The target is a phosphatase from Campylobacterales.

Target sequence: MKLPNYIKINEQIATSGQPTNKQFKKIAKDGFEVVINLAMHNKGALKEEDKIVSKNGMVYIHLPITWKDPERDRLKLFLKLLETFEKENKKILVHCIMNYRASVFMHLYKKFVWKEKNPKFIAPKEYKPNKIWRRFLKLDLRD

Starting binder sequence: SQEKDNFAEDLAKEMGLDKEAQKKLALLRKMPDKDKIKFLKQSLKVLRKQRRKAKGVDREDIQNFIRAVERRLKEAKAQ

Backbone model:
Amino acid sequence: MKLPNYIKINEQIATSGQPTNKQFKKIAKDGFEVVINLAMHNKGALKEEDKIVSKNGMVYIHLPITWKDPERDRLKLFLKLLETFEKENKKILVHCIMNYRASVFMHLYKKFVWKEKNPKFIAPKEYKPNKIWRRFLKLDLRD
Amino acid sequence: SQEKDNFAEDLAKEMGLDKEAQKKLALLRKMPDKDKIKFLKQSLKVLRKQRRKAKGVDREDIQNFIRAVERRLKEAKAQ
């Protein structure tokens, strides 16, 4: 699929950067049922994305993650939300602007929910997490 | 072939680059879509100038943006 920085995780979950209005129609035609948007709502975001996603018959979840201060509690909520939809056999797109935040959150989902011991970090090729996000990638949710 | 690719401008706003850089990138976005390569080249110049001023985490982020623009420029030239 020609979404920005698109990564197919498996048959049920994919990550991407910001889709356009027209691309949400194709996302729905490709069988996606849930859209989780991790980007902040700013001028760079797609205006009225909630209405666009809903008009295309998909569930829309906006869970904003700040660029400079990723939050432990938002990660925990993301893990619960994504696991719920995955277990209900839904097809899910997780996106932000560049697929940097989405890729980090998906990596931590593999670690904490799929329980992979050493998951490979899969993200857009140019992305090298900064110091804040490198620390976030090493987060331990056991306390 | 569809909507304008604003990722450099969008990232500049999200990452908190200075207002002058944001203004320059916003003006570049008004360029016609047929000038995508020109837009990406000029965006790259703005980002490289910002990188020279930046330190620490901000510099790491700008470097990611530069690599993202460079990749998109390479893709646009290959079309």

Nothing here was measured: every structure and every effect on binding is a computed prediction.

The first design made the swap F7W in the binder's first helix, where Phe7 rested against the target's Met98. The binder bearing F7W was predicted to hold the target better than the starting design, and it became the reference, the best design so far and the base for further swaps. Trp7 still lay on Met98, while the binder's Asp10 gained contact with the target's Ala45 and Ile97, and its Lys13 with the target's Asn42. The larger ring may have seated this helix more snugly.

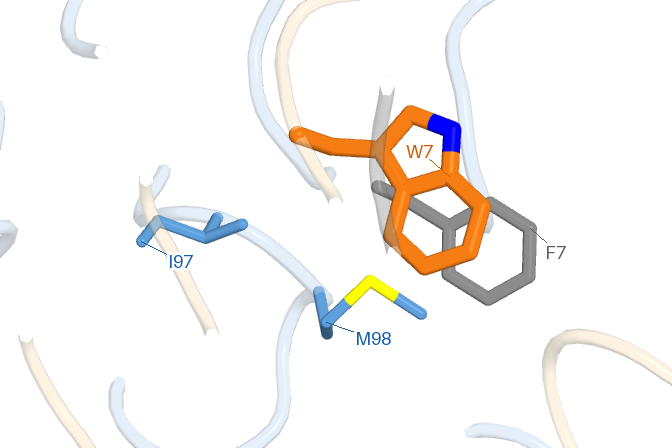
F7W near the target's Ile97 and Met98, with the old side chain gray, the new one orange and target residues blue. Here and below, any dashes link polar atoms that lie close in one sampled model; the text goes by what most predictions agree on, which may be fewer bonds.

Next came E14M. The binder's Glu14 had formed a salt bridge with the target's Arg101, hydrogen-bonded to the backbone of Met40, and touched Met40 and Ile97. Relative to the reference, E14M seemed to disfavor the modelled complex and was dropped. The pose shifted, and Met14 touched only the target's Trp67. Methionine has a similar reach to glutamate but no charge, so the lost polar bonds probably mattered.

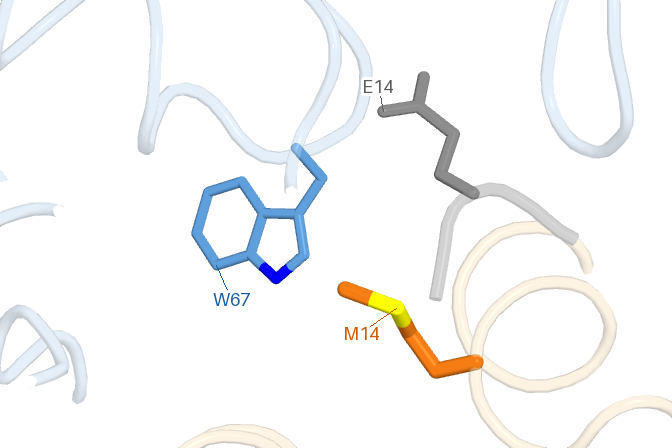
E14M beside the target's Trp67, with the old binder laid onto the new pose.

D61Y changed the binder's fourth helix, where Asp61 lay against the target's Trp67 and hydrogen-bonded to it and to Asn130. With this swap, binding was predicted to be far poorer. No reliable placement on the target emerged. A bulky ring may not fit where a short carboxylate had linked two target loops.

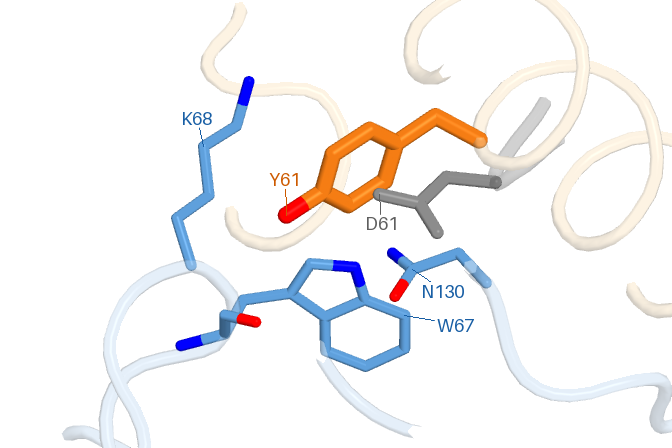
D61Y laid onto the earlier pose, near the target's Trp67, Lys68 and Asn130.

Another design combined D5E, N64G and A68G. The binder's Asp5 had no lasting contact, Asn64 touched the target's Tyr127 and hydrogen-bonded to the Lys128 backbone, and Ala68 met Glu126. Placed in the reference, these swaps were computed to be very unfavorable to binding. The model could not settle on a pose. Glycines remove side-chain contacts and tend to loosen a helix, a plausible cause, though no swap was tested alone.

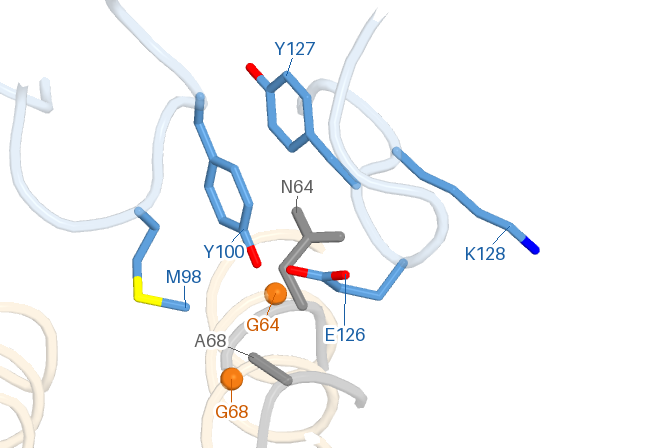
N64G and A68G laid onto the earlier pose, near the target's Glu126, Tyr127 and Lys128.

E9V, D10S and R71K were then tried together. The binder's Glu9 grazed the target's Gly44, and Asp10 sat against Gly44, Ala45 and Ile97. The binder's Arg71 hydrogen-bonded to the target's Asn5 and paired with Glu126. This variant was predicted to be a better binder and became the reference, keeping F7W. Val9 and Lys71 made the same contacts as their predecessors, whereas Ser10 hydrogen-bonded to the target's Asn42 and the backbones of Gly44 and Ala45. A small hydroxyl seems well suited to that loop, but the gain belongs to the three swaps jointly.

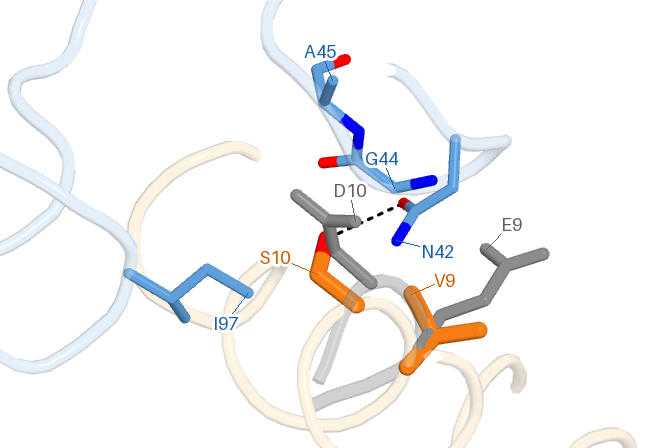
D10S and E9V beside the target's Asn42, Gly44, Ala45 and Ile97.

E14M was tried on this new reference, in which Glu14 had added a hydrogen bond to the target's Asn42 to its earlier contacts. The swap appeared detrimental to predicted binding. Met14 leaned on the target's Trp67 and Arg101 without any salt bridge, and the binder's Ser10 lost part of its hydrogen bonding. Glu14 may therefore help hold its neighbors in place.

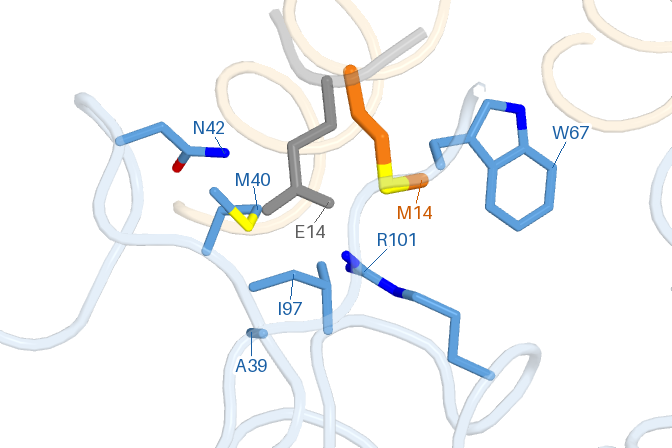
E14M among the target's Met40, Asn42, Trp67, Ile97 and Arg101.

The following design joined N6S and Q50E to E14M. The binder's Asn6 only brushed the target's Gly44, Gln50 had no regular partner, and Glu14 was bonded to Met40, Asn42 and Arg101. The binder bearing these swaps was expected to stick far less well than the reference. Ser6 reached the target's Gln18 and the Gly44 backbone, but neither Met14 nor Glu50 held a contact, and Ser10 let go of the target's Asn42. Losing Glu14 likely contributed, though the other swaps may have added to the drop.

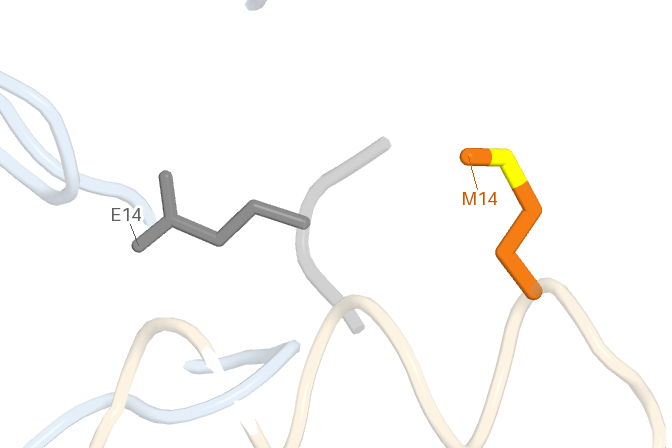
E14M with the old binder laid onto the new pose, and no target residue near enough to draw.

M15I, V57A and E60A came as a set. The binder's Met15 touched the target's Trp67 and bonded through its backbone to Lys68, while Val57 lay on Asn130 and Ile132. The binder's Glu60 touched the target's Asn130, hydrogen-bonded to the Lys131 backbone and paired with Arg134. Together the swaps seemed to disfavor complex formation in the model. Ile15 and Ala57 kept the old partners, but Ala60 retained only Asn130. Its missing polar bonds were the most visible explanation, although the swaps were not separated.

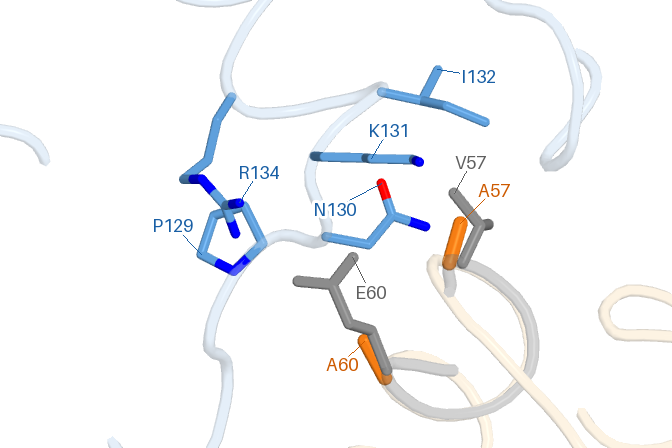
V57A and E60A near the target's Asn130, Lys131, Ile132 and Arg134.

L11E replaced a binder leucine that rested on the target's Met98. With it, binding was expected to be poorer. Glu11 touched the target's Ile97 and Met98, and the binder's Glu14 lost contact with Ile97. Stripping water from a carboxylate is costly, and these nonpolar neighbors probably offered little in return.

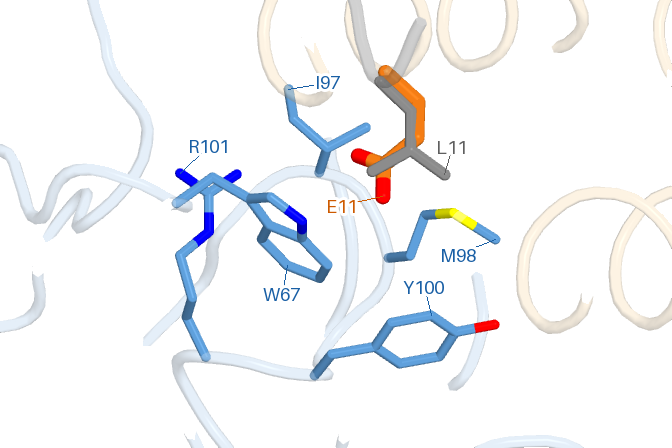
L11E near the target's Trp67, Ile97, Met98 and Arg101.

S10K altered the binder serine that hydrogen-bonded to the target's Asn42, Gly44 and Ala45 and touched Ile97. In the reference, this swap was computed to be unfavorable to binding. Lys10 kept Gly44 and Ile97 but gave up the bonds to Asn42 and Ala45. A long side chain presumably could not reproduce the close bonding of serine.

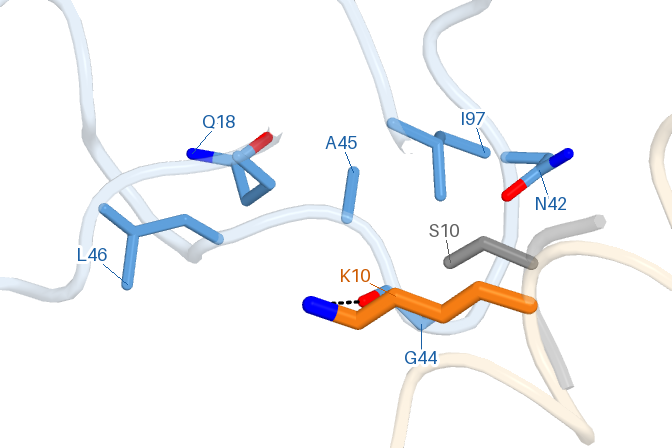
S10K beside the target's Asn42, Gly44, Ala45 and Ile97.

N6S was then made alone, at the binder asparagine that skimmed the target's Gly44. The variant was predicted to be about as good a binder as the reference, which stayed in place. Ser6 hydrogen-bonded to the Gly44 backbone. A new bond need not bring a gain, perhaps because it merely replaces one with water.

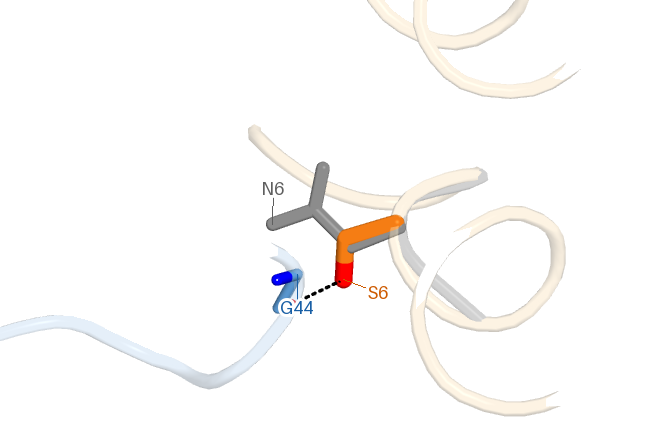
N6S beside the target's Gly44.

E14I, D61N and N64Y changed both contacting helices of the binder. Glu14 had been bonded to the target's Met40, Asn42 and Arg101, Asp61 to Trp67, Asn130 and Lys68, and Asn64 to the Lys128 backbone. The combination appeared highly detrimental to modelled binding. It yielded no dependable pose. Disturbing polar anchors on both helices was probably too much, but the share of each swap is unknown.

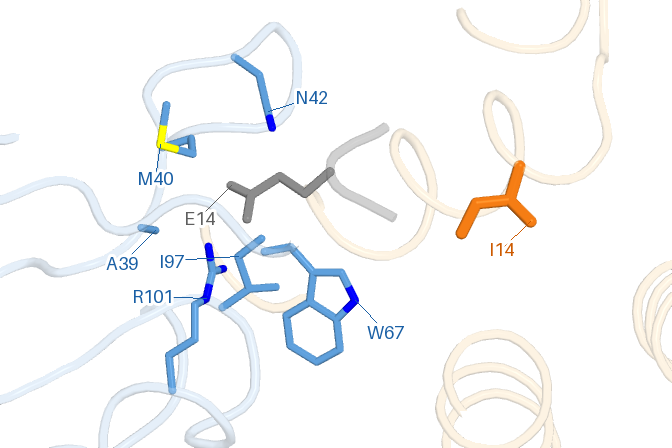
E14I laid onto the earlier pose, near the target's Met40, Asn42, Ile97 and Arg101.

D58I replaced a binder aspartate that formed a salt bridge with the target's Lys68. The binder bearing it was predicted to stick about as well as the reference, and the swap was not kept. Ile58 found no stable partner, and the binder's Met15 and Asp61 also lost their bonds to Lys68. Those bonds apparently added little, as often happens with a flexible lysine.

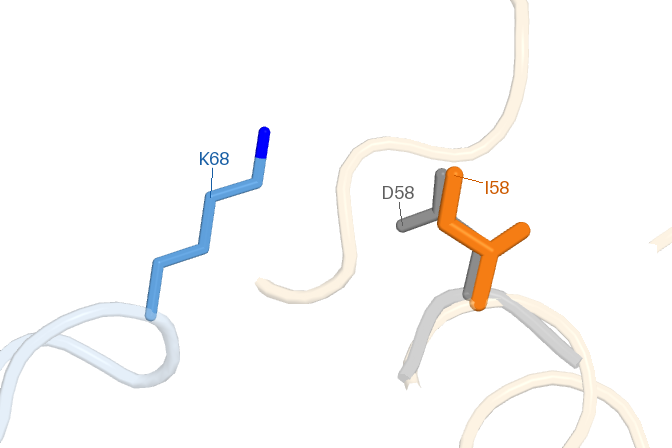
D58I near the target's Lys68.

F39H lay in the binder's third helix, where Phe39 made no persistent contact with the target. Relative to the reference, it seemed to favor the predicted complex, and this design became the new reference. His39 also stayed clear of the target, although the binder's Val9 now pressed on the target's Gly44 and its Leu11 on Ile97. The effect may have been indirect, through the binder's own packing; the contacts do not establish a cause.

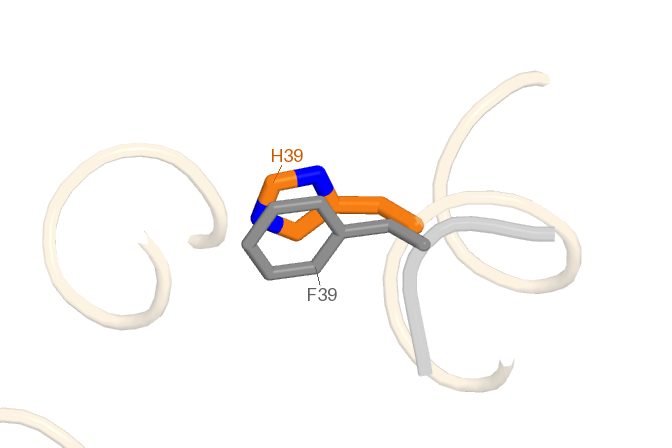
F39H, with no target residue near enough to draw.

E14M was also made in the His39 reference, where Glu14 still engaged the target's Met40, Ile97 and Arg101. Binding was predicted to be far poorer. Met14 lay against the target's Trp67 and Arg101, and the binder's Val9 contact and Ser10 hydrogen bond with the target's Gly44 disappeared. Once more, nonpolar contact seemed unable to replace the carboxylate.

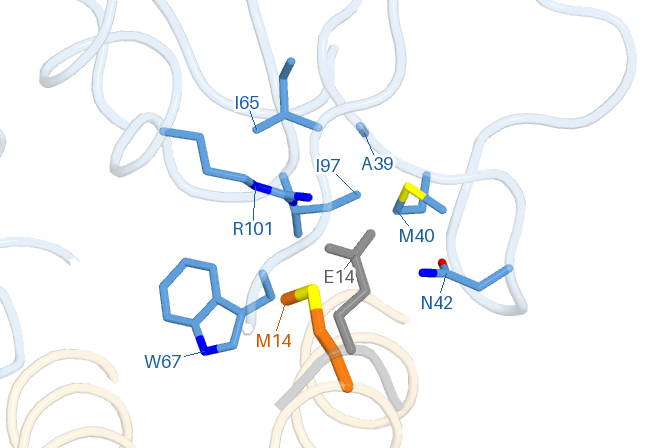
E14M near the target's Met40, Trp67, Ile97 and Arg101.

K77E reversed the charge of a binder lysine in the fourth helix that had no consistent target partner. The swap was computed to be essentially inconsequential for binding and was left out. Glu77 likewise made no lasting contact, which probably explains the indifference.

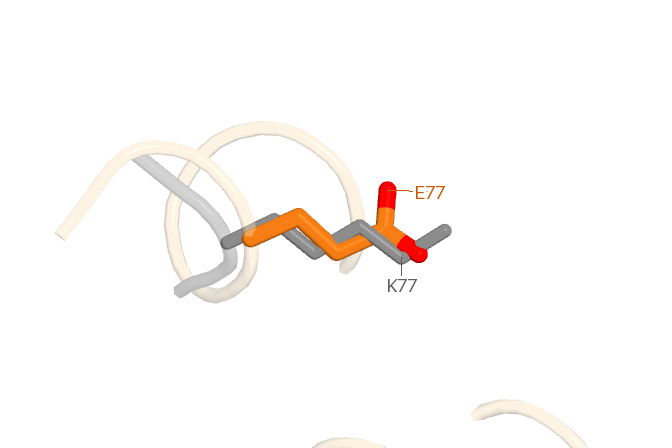
K77E, with no target residue close enough to show.

Q2N, E14M and L40A formed another design. The binder's Gln2 and Leu40 had no steady hold on the target, while Glu14 had its bonds to the target's Met40 and Arg101. This variant was predicted to be a far worse binder than the reference. Asn2 and Ala40 made no lasting contact, and Met14 touched the target's Trp67, Ile97 and Arg101 without polar bonds. E14M alone had already caused a large drop, so it could account for this one.

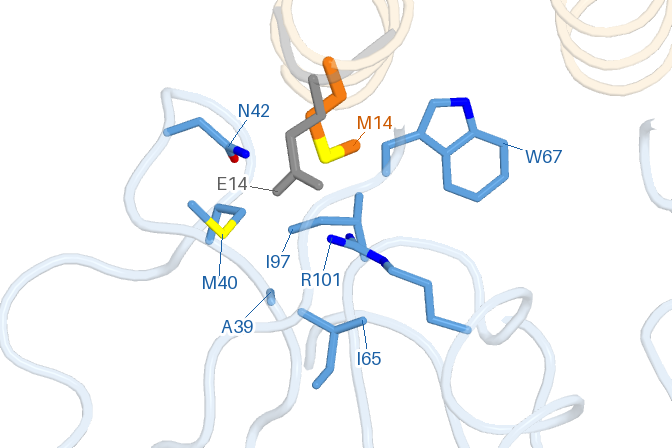
E14M among the target's Met40, Trp67, Ile97 and Arg101.

The best design overall carried F7W, E9V, D10S, F39H and R71K. It was predicted to bind far better than the start, with a confidently modelled interface.

Its sequence: SQEKDNWAVSLAKEMGLDKEAQKKLALLRKMPDKDKIKHLKQSLKVLRKQRRKAKGVDREDIQNFIRAVEKRLKEAKAQ

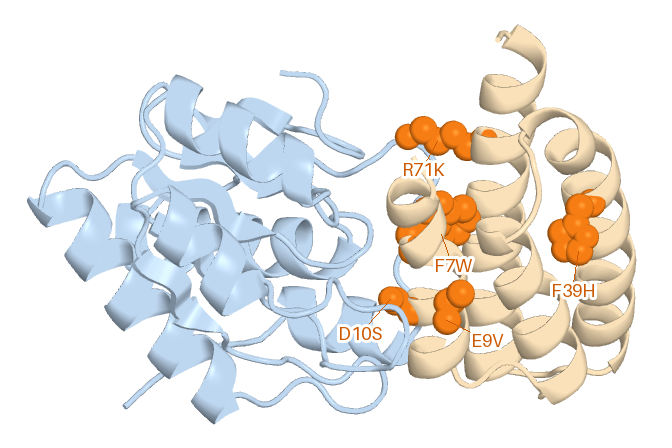
The whole final complex, with the target pale blue, the binder pale orange and side chains that differ from the start as orange spheres.

The predictions favored a binder that met this target with its first and fourth helices. On the first, the clearest preference was for Glu14, pairing with the target's Arg101 and bonding to the Met40 backbone. Around it, they favored a large aromatic at position 7 against the target's Met98, a nonpolar side chain at 11 near Ile97 and Met98, and a small hydrogen-bonding residue at 10 against the loop from Asn42 to Ala45.

On the fourth helix, they favored keeping Asp61 against the target's Trp67 and Asn130. Glu60, facing the target's Arg134, and Asn64, at its Lys128 backbone, also looked worth keeping, though both were changed only in combinations. Away from the interface, histidine was preferred to phenylalanine at binder position 39, while positions 6, 58 and 77 tolerated the swaps tried. The predictions argued against a nonpolar residue at 14, an acid at 11, lysine at 10, tyrosine at 61 and, less certainly, glycines within the fourth helix.